The target was a GNAT family acetyltransferase from Streptococcus uberis: MIRKVQISDAPAIKALCRDALGYDADLDLVRQQIEKLCQDPKHHSFVYLDPSTQALLGYVEVEVYDCFYSPTGLNVLGLAVLEDAQGQGIGKQLMTFLEAWARDHAYPFIRLNSALHREDAHAFYQKLGYDGQKLQKRFIKELSVND

The starting design was a 78-residue minibinder: MSEEEIERLIREELESMTREQQEEHLERKLRIANVALRLLLAGADDEANRRQQRQIRKAIRVLYRILSEKFGPEYRER

Backbone model:
């Protein structure tokens, strides 16, 4: 079963981000981001629940992708499936759901970046019909900001 | 969801499996359900969290019952 992310999902999402994606954010940060982003009309996120146990097995999150030279689409910010639940088509079900949801909301495309070393993810997206020919270099600069 | 509905869903999952596949499937679900419960216990203690805990505990009881029935009493909970 697939449903929208809820604030109560934060511990499971933190664990998925750590174990599947390699990002170990503090629980307080994950909760704060979920609370904020659930109210943001330009952010959408969904979880896959085991139909019989209701255990959270995976998630997908997207942002509305909007710029001067493109129709409005979606950008996948993250897709993760619990390691013990991999190989059961959960990632495909999440992406298939997202594609249908996008069509229902008039988003003509979904795009994403995947780190160059993630070869299994590349094969996964290619089997789902995503064109992975374009490469991009990431540039990042840390800025000093006081809160 | 009631324990009867949980049991019905799990038994439907097993219908297409060999006996060996059934045991592995049930053991995997039990392992995942236990991890999910531990994550909820480490989180905020609110009503949504407690409701999810109750639902997962029901599933764990059903999994042990089916495992014990099909594969022997060594699967009894505790």
């Amino acid at each position: 079963m697939i449903r929208k992310v809820q604030i109560s999902d934060a511990p499971a999402i933190k664990a998925l981000c750590r174990d599947a994606l390699g990002y170990d954010a503090d629980l307080d940060l994950v909760r704060q981001q979920i609370e904020k982003l659930c109210q943001d009309p330009k952010h959408h996120s969904f979880v896959y629940l085991d139909p019989s146990t209701q255990a959270l097995l995976g998630y997908v999150e997207v942002e509305v992708y909007d710029c001067f030279y493109s129709p409005t689409g979606l950008n996948v910010l993250g897709l993760a499936v619990l390691e013990d639940a991999q190989g059961q088509g959960i990632g495909k079900q999440l992406m298939t759901f997202l594609e249908a949801w996008a069509r229902d909301h008039a988003y003509p495309f979904i795009r994403l970046n995947s780190a160059l070393h993630r070869e299994d993810a590349h094969a996964f997206y290619q089997k789902l019909g995503y064109d992975g020919q374009k490469l991009q270099k990431r540039f990042i600069k840390e800025l000093s900001v006081n809160d | 969801m009631s324990e009867e509905e949980i049991e019905r869903l799990i038994r439907e999952e097993l219908e297409s499996m060999t006996r060996e596949q059934q045991e592995e499937h049930l053991e995997r679900k039990l392992r995942i359900a236990n991890v999910a419960l531990r994550l909820l216990l480490a989180g905020a203690d609110d009503e949504a969290n407690r409701r999810q805990q109750r639902q997962i505990r029901k599933a764990i009881r059903v999994l042990y019952r089916i495992l014990s029935e099909k594969f022997g009493p060594e699967y009894r909970e505790r």

The site centred on the target's Asp50–Ala55 loop, which all three binder helices approached. The binder's second helix also crossed the target's Leu57, Leu82, Asp84 and Ala85 and reached a helical patch at Pro11, Ala12 and Ala15. All structures and binding effects here were computed from predicted interfaces, not measured. Each round made replacements in the best binder so far, called the reference.

## Round 1

Ile10Val + His25Asp + Leu41Ile + Glu77Gln changed one interface residue, Ile10, which lay against target Ser52. Predicted binding showed a large loss relative to the starting design. No reliable complex emerged, and so small a trim at the interface did not readily explain why.

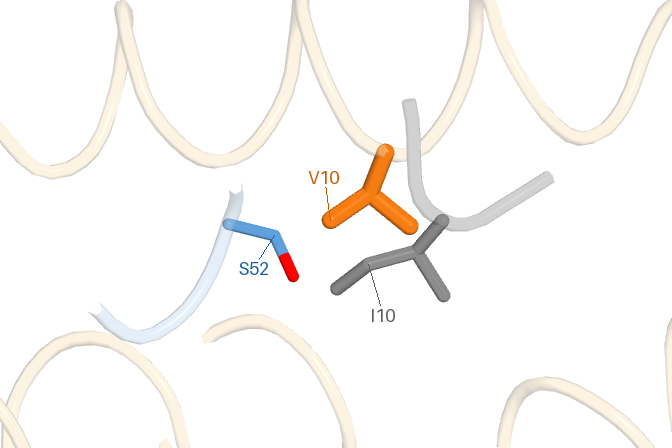
Ile10Val beside target Ser52, with the old side chain gray, the new one orange and the target blue. Each close-up shows one of several predicted models, with close polar atoms joined by dashes; the discussion ignores those that don't recur across predictions.

## Round 2

In Asn49Ser + Gln55Asn + Ile56Phe, Asn49 had no regular partner, Gln55 rested on target Gln54, and Ile56 grazed target Thr53. With these in place, the binder was predicted to outbind the reference, and succeeded it. Asn55 hydrogen-bonded to the target's Thr53 backbone, and Phe56 covered target Gln54 and Ala55, although binder Ala36 lost that alanine. The shorter amide and broader ring probably fitted the loop better.

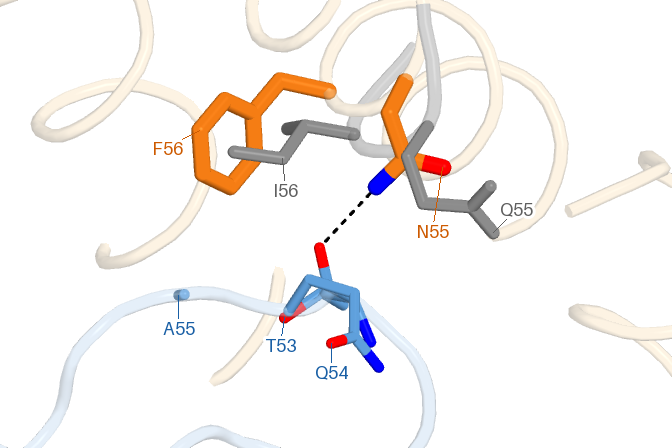
Ile56Phe and Gln55Asn with target Thr53, Gln54 and Ala55.

## Round 3

Leu9Val + Lys29Leu + Ala44Glu + Ala59Gly altered Lys29, which formed a salt bridge with target Asp50 and a hydrogen bond to Ser52. Leu9 and Ala59 lay on target Ser52 and Thr53, while Ala44 brushed target Arg31. Predicted affinity was much lower, with no dependable pose. Leucine could make neither of lysine's polar bonds, one plausible cause.

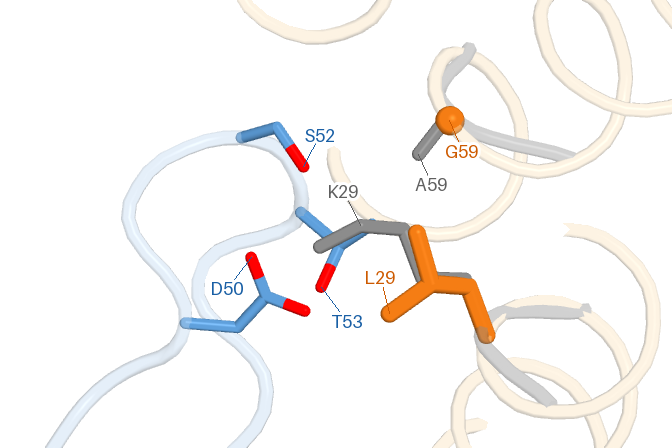
Lys29Leu and Ala59Gly, overlaid on the reference pose, near target Asp50, Ser52 and Thr53.

## Round 4

Ile6Leu + Glu13Ile + Arg28Glu + Lys29Glu reversed two charges: Arg28 against target Asp84 and Gln88, and Lys29 at target Asp50. Glu13 also sat near that aspartate, and Ile6 skimmed target Ser52. The binder's modelled hold was far weaker, and its placement uncertain. The new glutamates would probably repel the two aspartates.

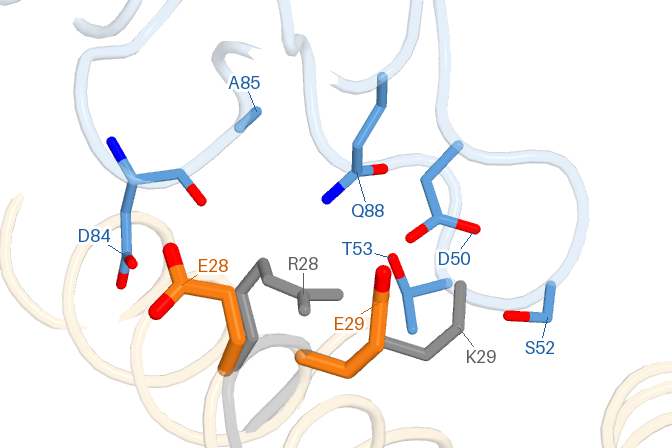
Lys29Glu and Arg28Glu, overlaid on the reference pose, near target Asp50, Ser52, Asp84 and Gln88.

## Round 5

Glu13Met + Ala44Arg + Ala59Leu replaced the acid near target Asp50 and the alanines beside target Arg31 and Thr53. The set rendered the binder much less sticky in the prediction, with no trustworthy complex. Any relief from removing the acid may have been outweighed by arginine facing arginine, or by leucine crowding the loop.

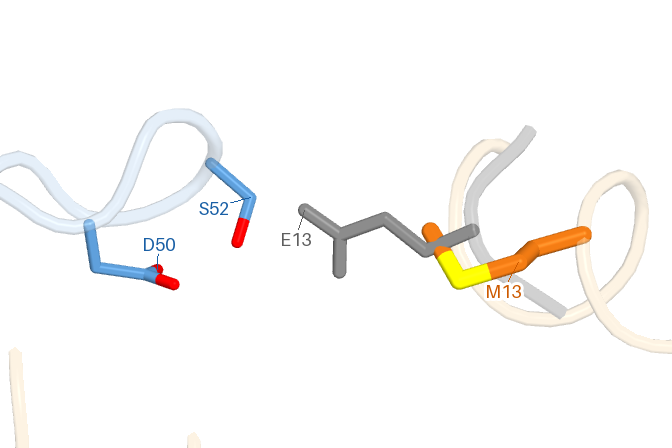
Glu13Met near target Asp50 and Ser52.

## Round 6

Ala44Trp + Phe56Asn enlarged the residue brushing target Arg31 and removed the ring from target Gln54 and Ala55. Computed binding showed a large loss against the reference. Trp44 lay on target Ala10 and Arg31, and hydrogen bonds appeared elsewhere, but Asn56 only grazed target Thr53. The additions apparently could not make up for the ring's packing.

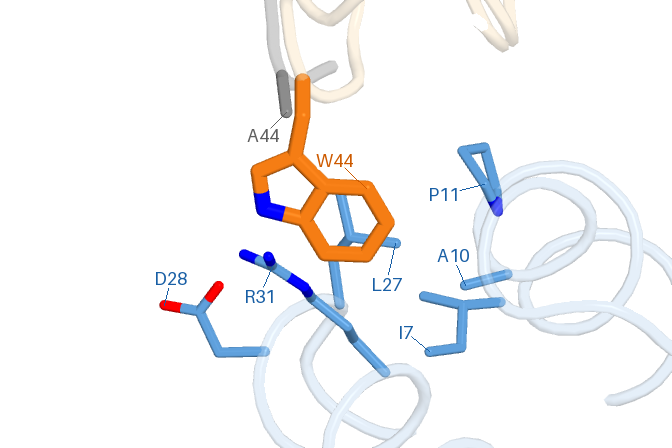
Ala44Trp with target Ala10, Pro11, Leu27 and Arg31.

## Round 7

In Ile32Lys + Phe56Tyr, the isoleucine had contacted target Leu57 and Asp84, and the phenylalanine target Gln54 and Ala55. With both in place, the binder was predicted to underperform the reference badly. Lys32 kept those neighbours and Tyr56 hydrogen-bonded to the target's Leu56 backbone, but the pose shifted and binder Arg28 and Arg31 lost target Asp84. A charge beside leucine, or the added hydroxyl, may have displaced the binder.

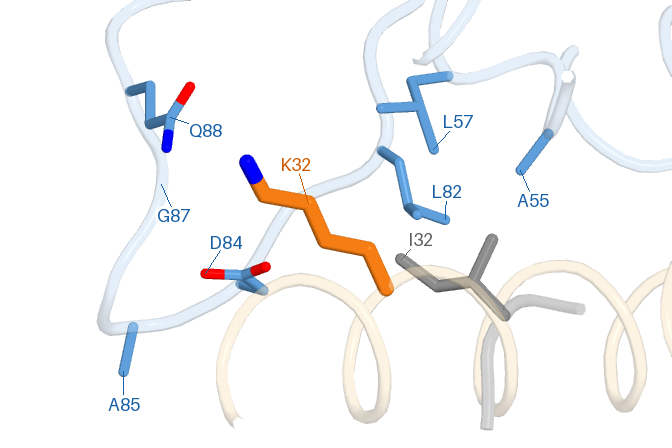
Ile32Lys among target Leu57, Leu82, Asp84 and Ala85.

## Round 8

Arg28Phe + Ile32Tyr put aromatics where arginine had met target Asp84 and Gln88, and isoleucine target Leu57 and Asp84. Afterwards, predicted affinity was lower. Both rings reached target Leu57 and Leu82, and binder His25 hydrogen-bonded to target Asp84, but binder Arg31 lost its salt bridge there. Extra hydrophobic contact seemed a poor exchange for charge pairing.

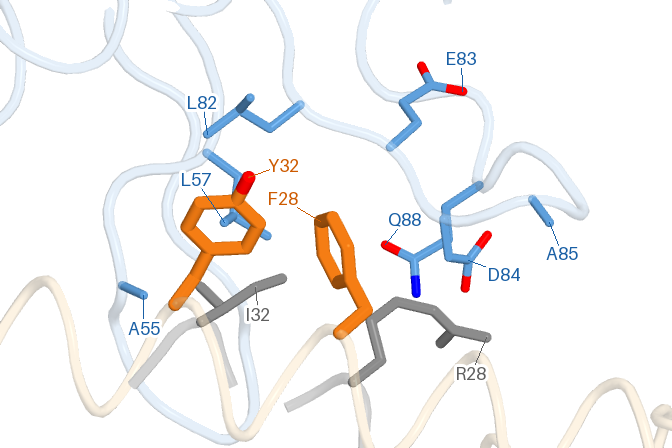
Arg28Phe and Ile32Tyr near target Leu57, Leu82 and Asp84.

## Round 9

Lys29Pro + Arg31Lys + Ile32Met + Asn55Trp changed the binder's partners for target Asp50, Asp84, Leu57 and Thr53, respectively. Its computed hold was far weaker, and no convincing pose was found. Proline likely disturbed the second helix as well as removing a salt bridge, though the other replacements could have contributed.

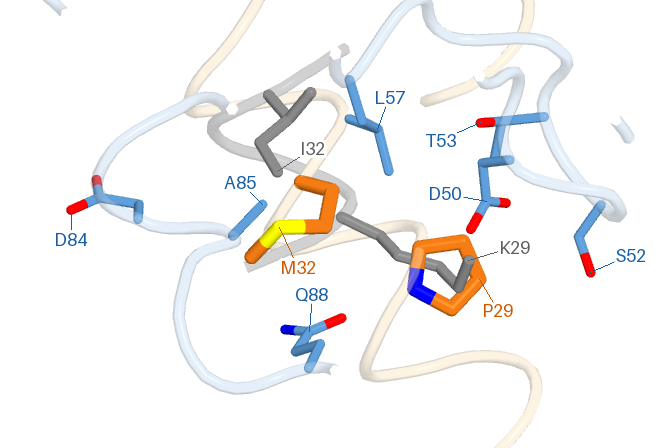
Ile32Met and Lys29Pro near target Asp50, Ser52, Leu57 and Asp84.

## Round 10

Val35Tyr + Glu74Gln changed two residues with no persistent target contact. The pair made the binder stickier in the prediction, and this became the reference. Tyr35 lay on target Leu82 and hydrogen-bonded to Arg18 and Asp19, while binder Glu13 bonded to target Ser52. Gln74 stayed clear, so tyrosine was the likelier contributor, its ring suiting the leucine and its hydroxyl the charged pair.

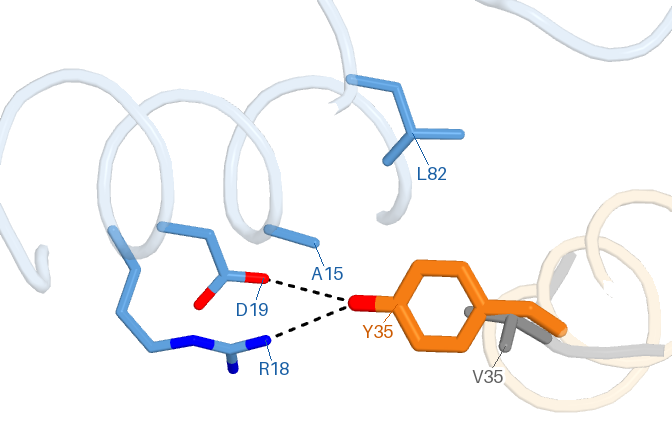
Val35Tyr with target Ala15, Arg18, Asp19 and Leu82.

## Round 11

Glu15Ala + Ser16Ala trimmed two residues at the end of the first helix, neither regularly touching the target. Predicted binding was about level with the reference, which was kept. The alanines made no contacts either, suggesting these side chains mattered little.

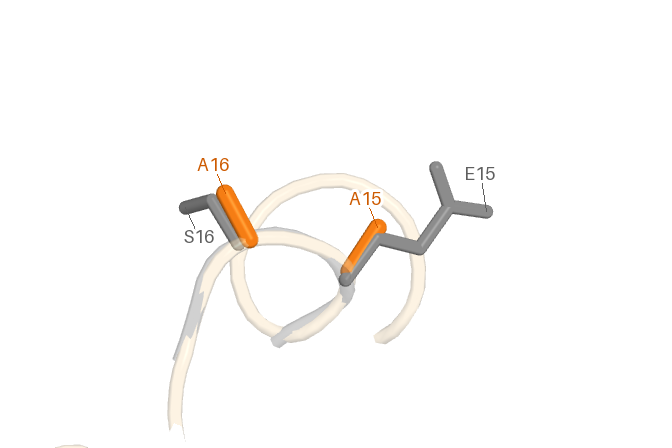
Glu15Ala and Ser16Ala, with no target residue near enough to draw.

## Round 12

In Leu40Gln + Ala48Pro + Leu63Met, Leu40 had no steady partner, while Ala48 and Leu63 just reached target Ser8 and Thr53. The variant was predicted to roughly match the reference and was not retained. Gln40 and binder Gln52 hydrogen-bonded to target Ser8, and Met63 settled on target Thr53. These peripheral contacts apparently brought little net benefit.

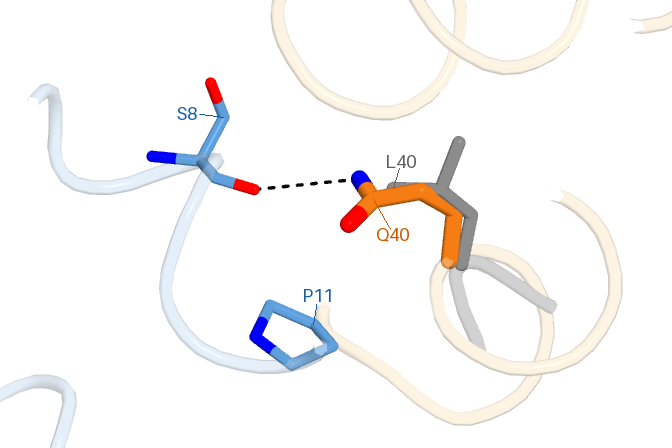
Leu40Gln near target Ser8 and Pro11.

## Round 13

Met1Tyr + Phe56Tyr replaced two residues resting on target Gln54, the second also on Ala55. After this, computed affinity was much lower. Tyr1 kept its contact, while Tyr56 retained only target Ala55. That modest change hardly explained the drop, but Tyr56 had also featured in round 7, casting suspicion on its hydroxyl.

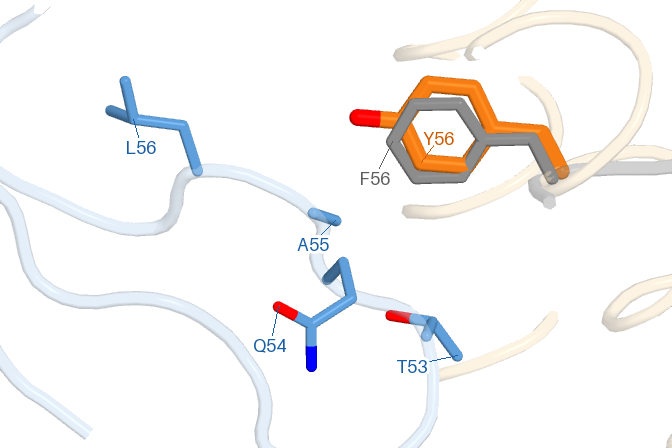
Phe56Tyr beside target Thr53, Gln54, Ala55 and Leu56.

## Round 14

In Leu39Ile + Ala42Glu + Leu63Phe, Leu39 had lain on target Pro11 and Ala15, Ala42 had been free, and Leu63 had skimmed target Thr53. The binder's predicted hold was weaker. Ile39 kept both partners, Glu42 found none and Phe63 pressed on target Thr53. Binder Glu13 and Tyr35 lost their hydrogen bonds to target Ser52 and Arg18, perhaps through a small repositioning.

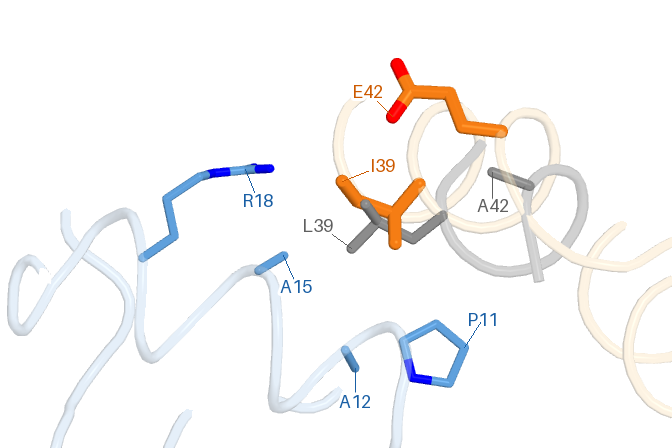
Leu39Ile and Ala42Glu near target Pro11, Ala12, Ala15 and Arg18.

## Round 15

Lys29Asn + Leu40Gln + Gln52Asn + Phe56Glu replaced the lysine at target Asp50 and Ser52 and the ring on target Gln54 and Ala55. Gln52 had brushed target Ser8 and Asp9, and Leu40 had no regular contact. The modelled binder became far less sticky, with no reliable placement. Losing both the salt bridge and the ring probably left the loop poorly held.

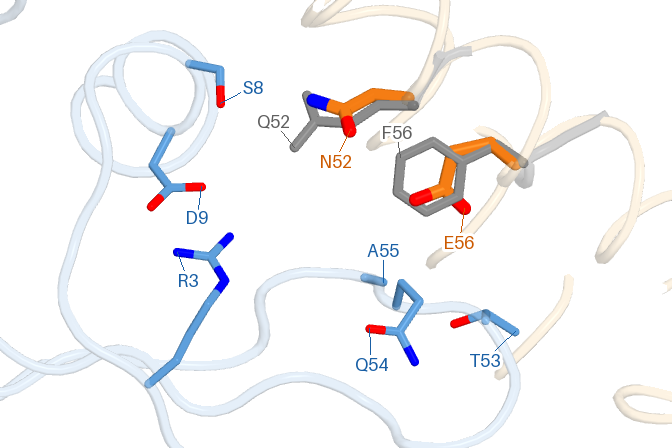
Phe56Glu and Gln52Asn, overlaid on the reference pose, near target Ser8, Asp9, Gln54 and Ala55.

## Round 16

Of the residues replaced in Ser2Thr + Leu40Ala + Ala44Gly + Asp46Gly, only Ala44 touched the target, lightly at Arg31. Predicted binding showed a gain, making this the reference. The new residues added no contacts themselves, but binder Gly43 hydrogen-bonded through its backbone to target Arg31, Gln52 bonded to the target's Ser8 backbone, and Leu39 reached target Ala12. Less bulk and a more flexible turn may have allowed a closer approach.

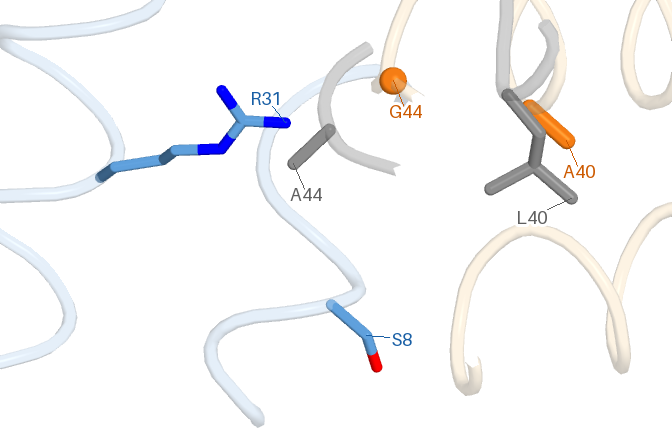
Ala44Gly and Leu40Ala near target Ser8 and Arg31.

## Round 17

Leu9Ser + Glu13Pro + Asn55Phe altered two partners of target Ser52 and the amide bonded to the target's Thr53 backbone. With these in place, the binder was predicted to fall far short of the reference. Ser9 hydrogen-bonded to target Ser52 and Phe55 lay on target Thr53 and Gln54, but Pro13 made no contact and binder Met1 let go. A distorted first helix or the missing Asn55 bond could have been responsible.

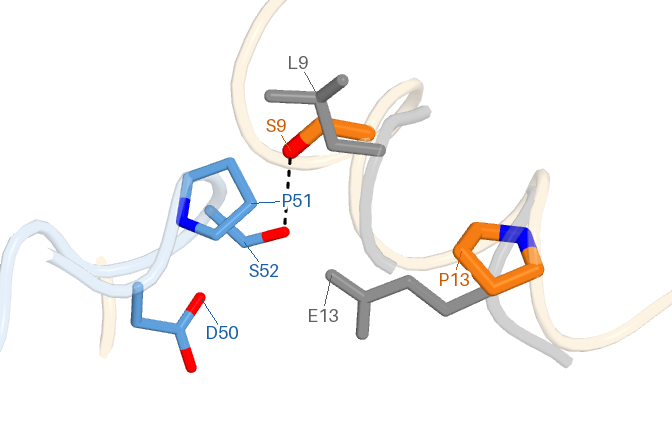
Leu9Ser and Glu13Pro near target Asp50, Pro51 and Ser52.

## Round 18

In Ile6Ala + Leu9Arg + Ile32Val, the first two residues had touched target Ser52, and Ile32 had spanned target Leu57, Leu82, Asp84 and Ala85. Predicted affinity afterwards was lower. Arg9 hydrogen-bonded to the target's Pro51 backbone, but Val32 retained only target Leu82, so valine was probably too short for this patch.

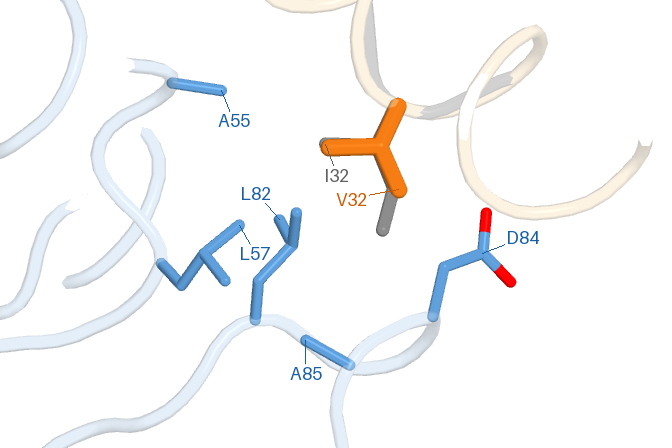
Ile32Val with target Leu57, Leu82, Asp84 and Ala85.

## What the target wanted

The best design came from round 16 and included the replacements from rounds 2 and 10. It was predicted to bind far better than the start, with a confidently modelled interface.

Its sequence was: MTEEEIERLIREELESMTREQQEEHLERKLRIANYALRLALAGGDGEASRRQQRNFRKAIRVLYRILSEKFGPQYRER

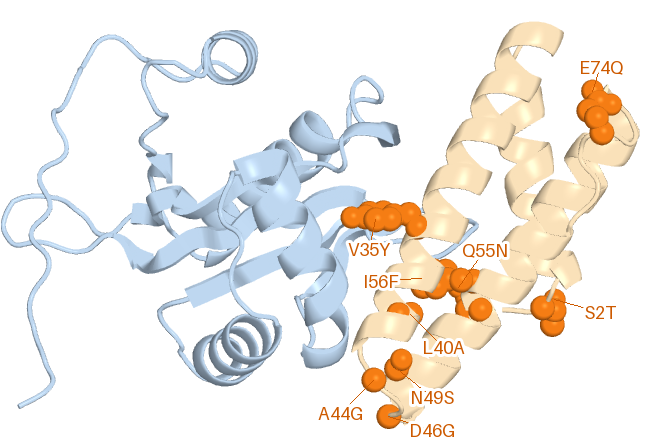
The final complex, with the target pale blue, the binder pale orange and side chains changed from the start as orange spheres.

Replacements always came in groups, so individual roles remained inferences. At the target's Asp50–Ala55 loop, the predictions favored a binder with Lys29 for the acid, Asn55 for the backbone, Phe56 for packing and a small Ala59. Along the second helix, they favored Arg28 and Arg31 beside target Asp84, Ile32 across the two target leucines, and Tyr35 reaching target Arg18 and Asp19. Beyond these, they favored Leu39 on the target's Ala12 and Ala15, and small residues at binder positions 40, 44 and 46.

The predictions disfavored sets that removed or reversed those positive charges, resized Ile32, made position 56 more polar, or put proline at 13 or 29. Every set replacing Glu13 also fared badly, despite its like charge near target Asp50. Added contacts generally did not compensate when established ones were lost.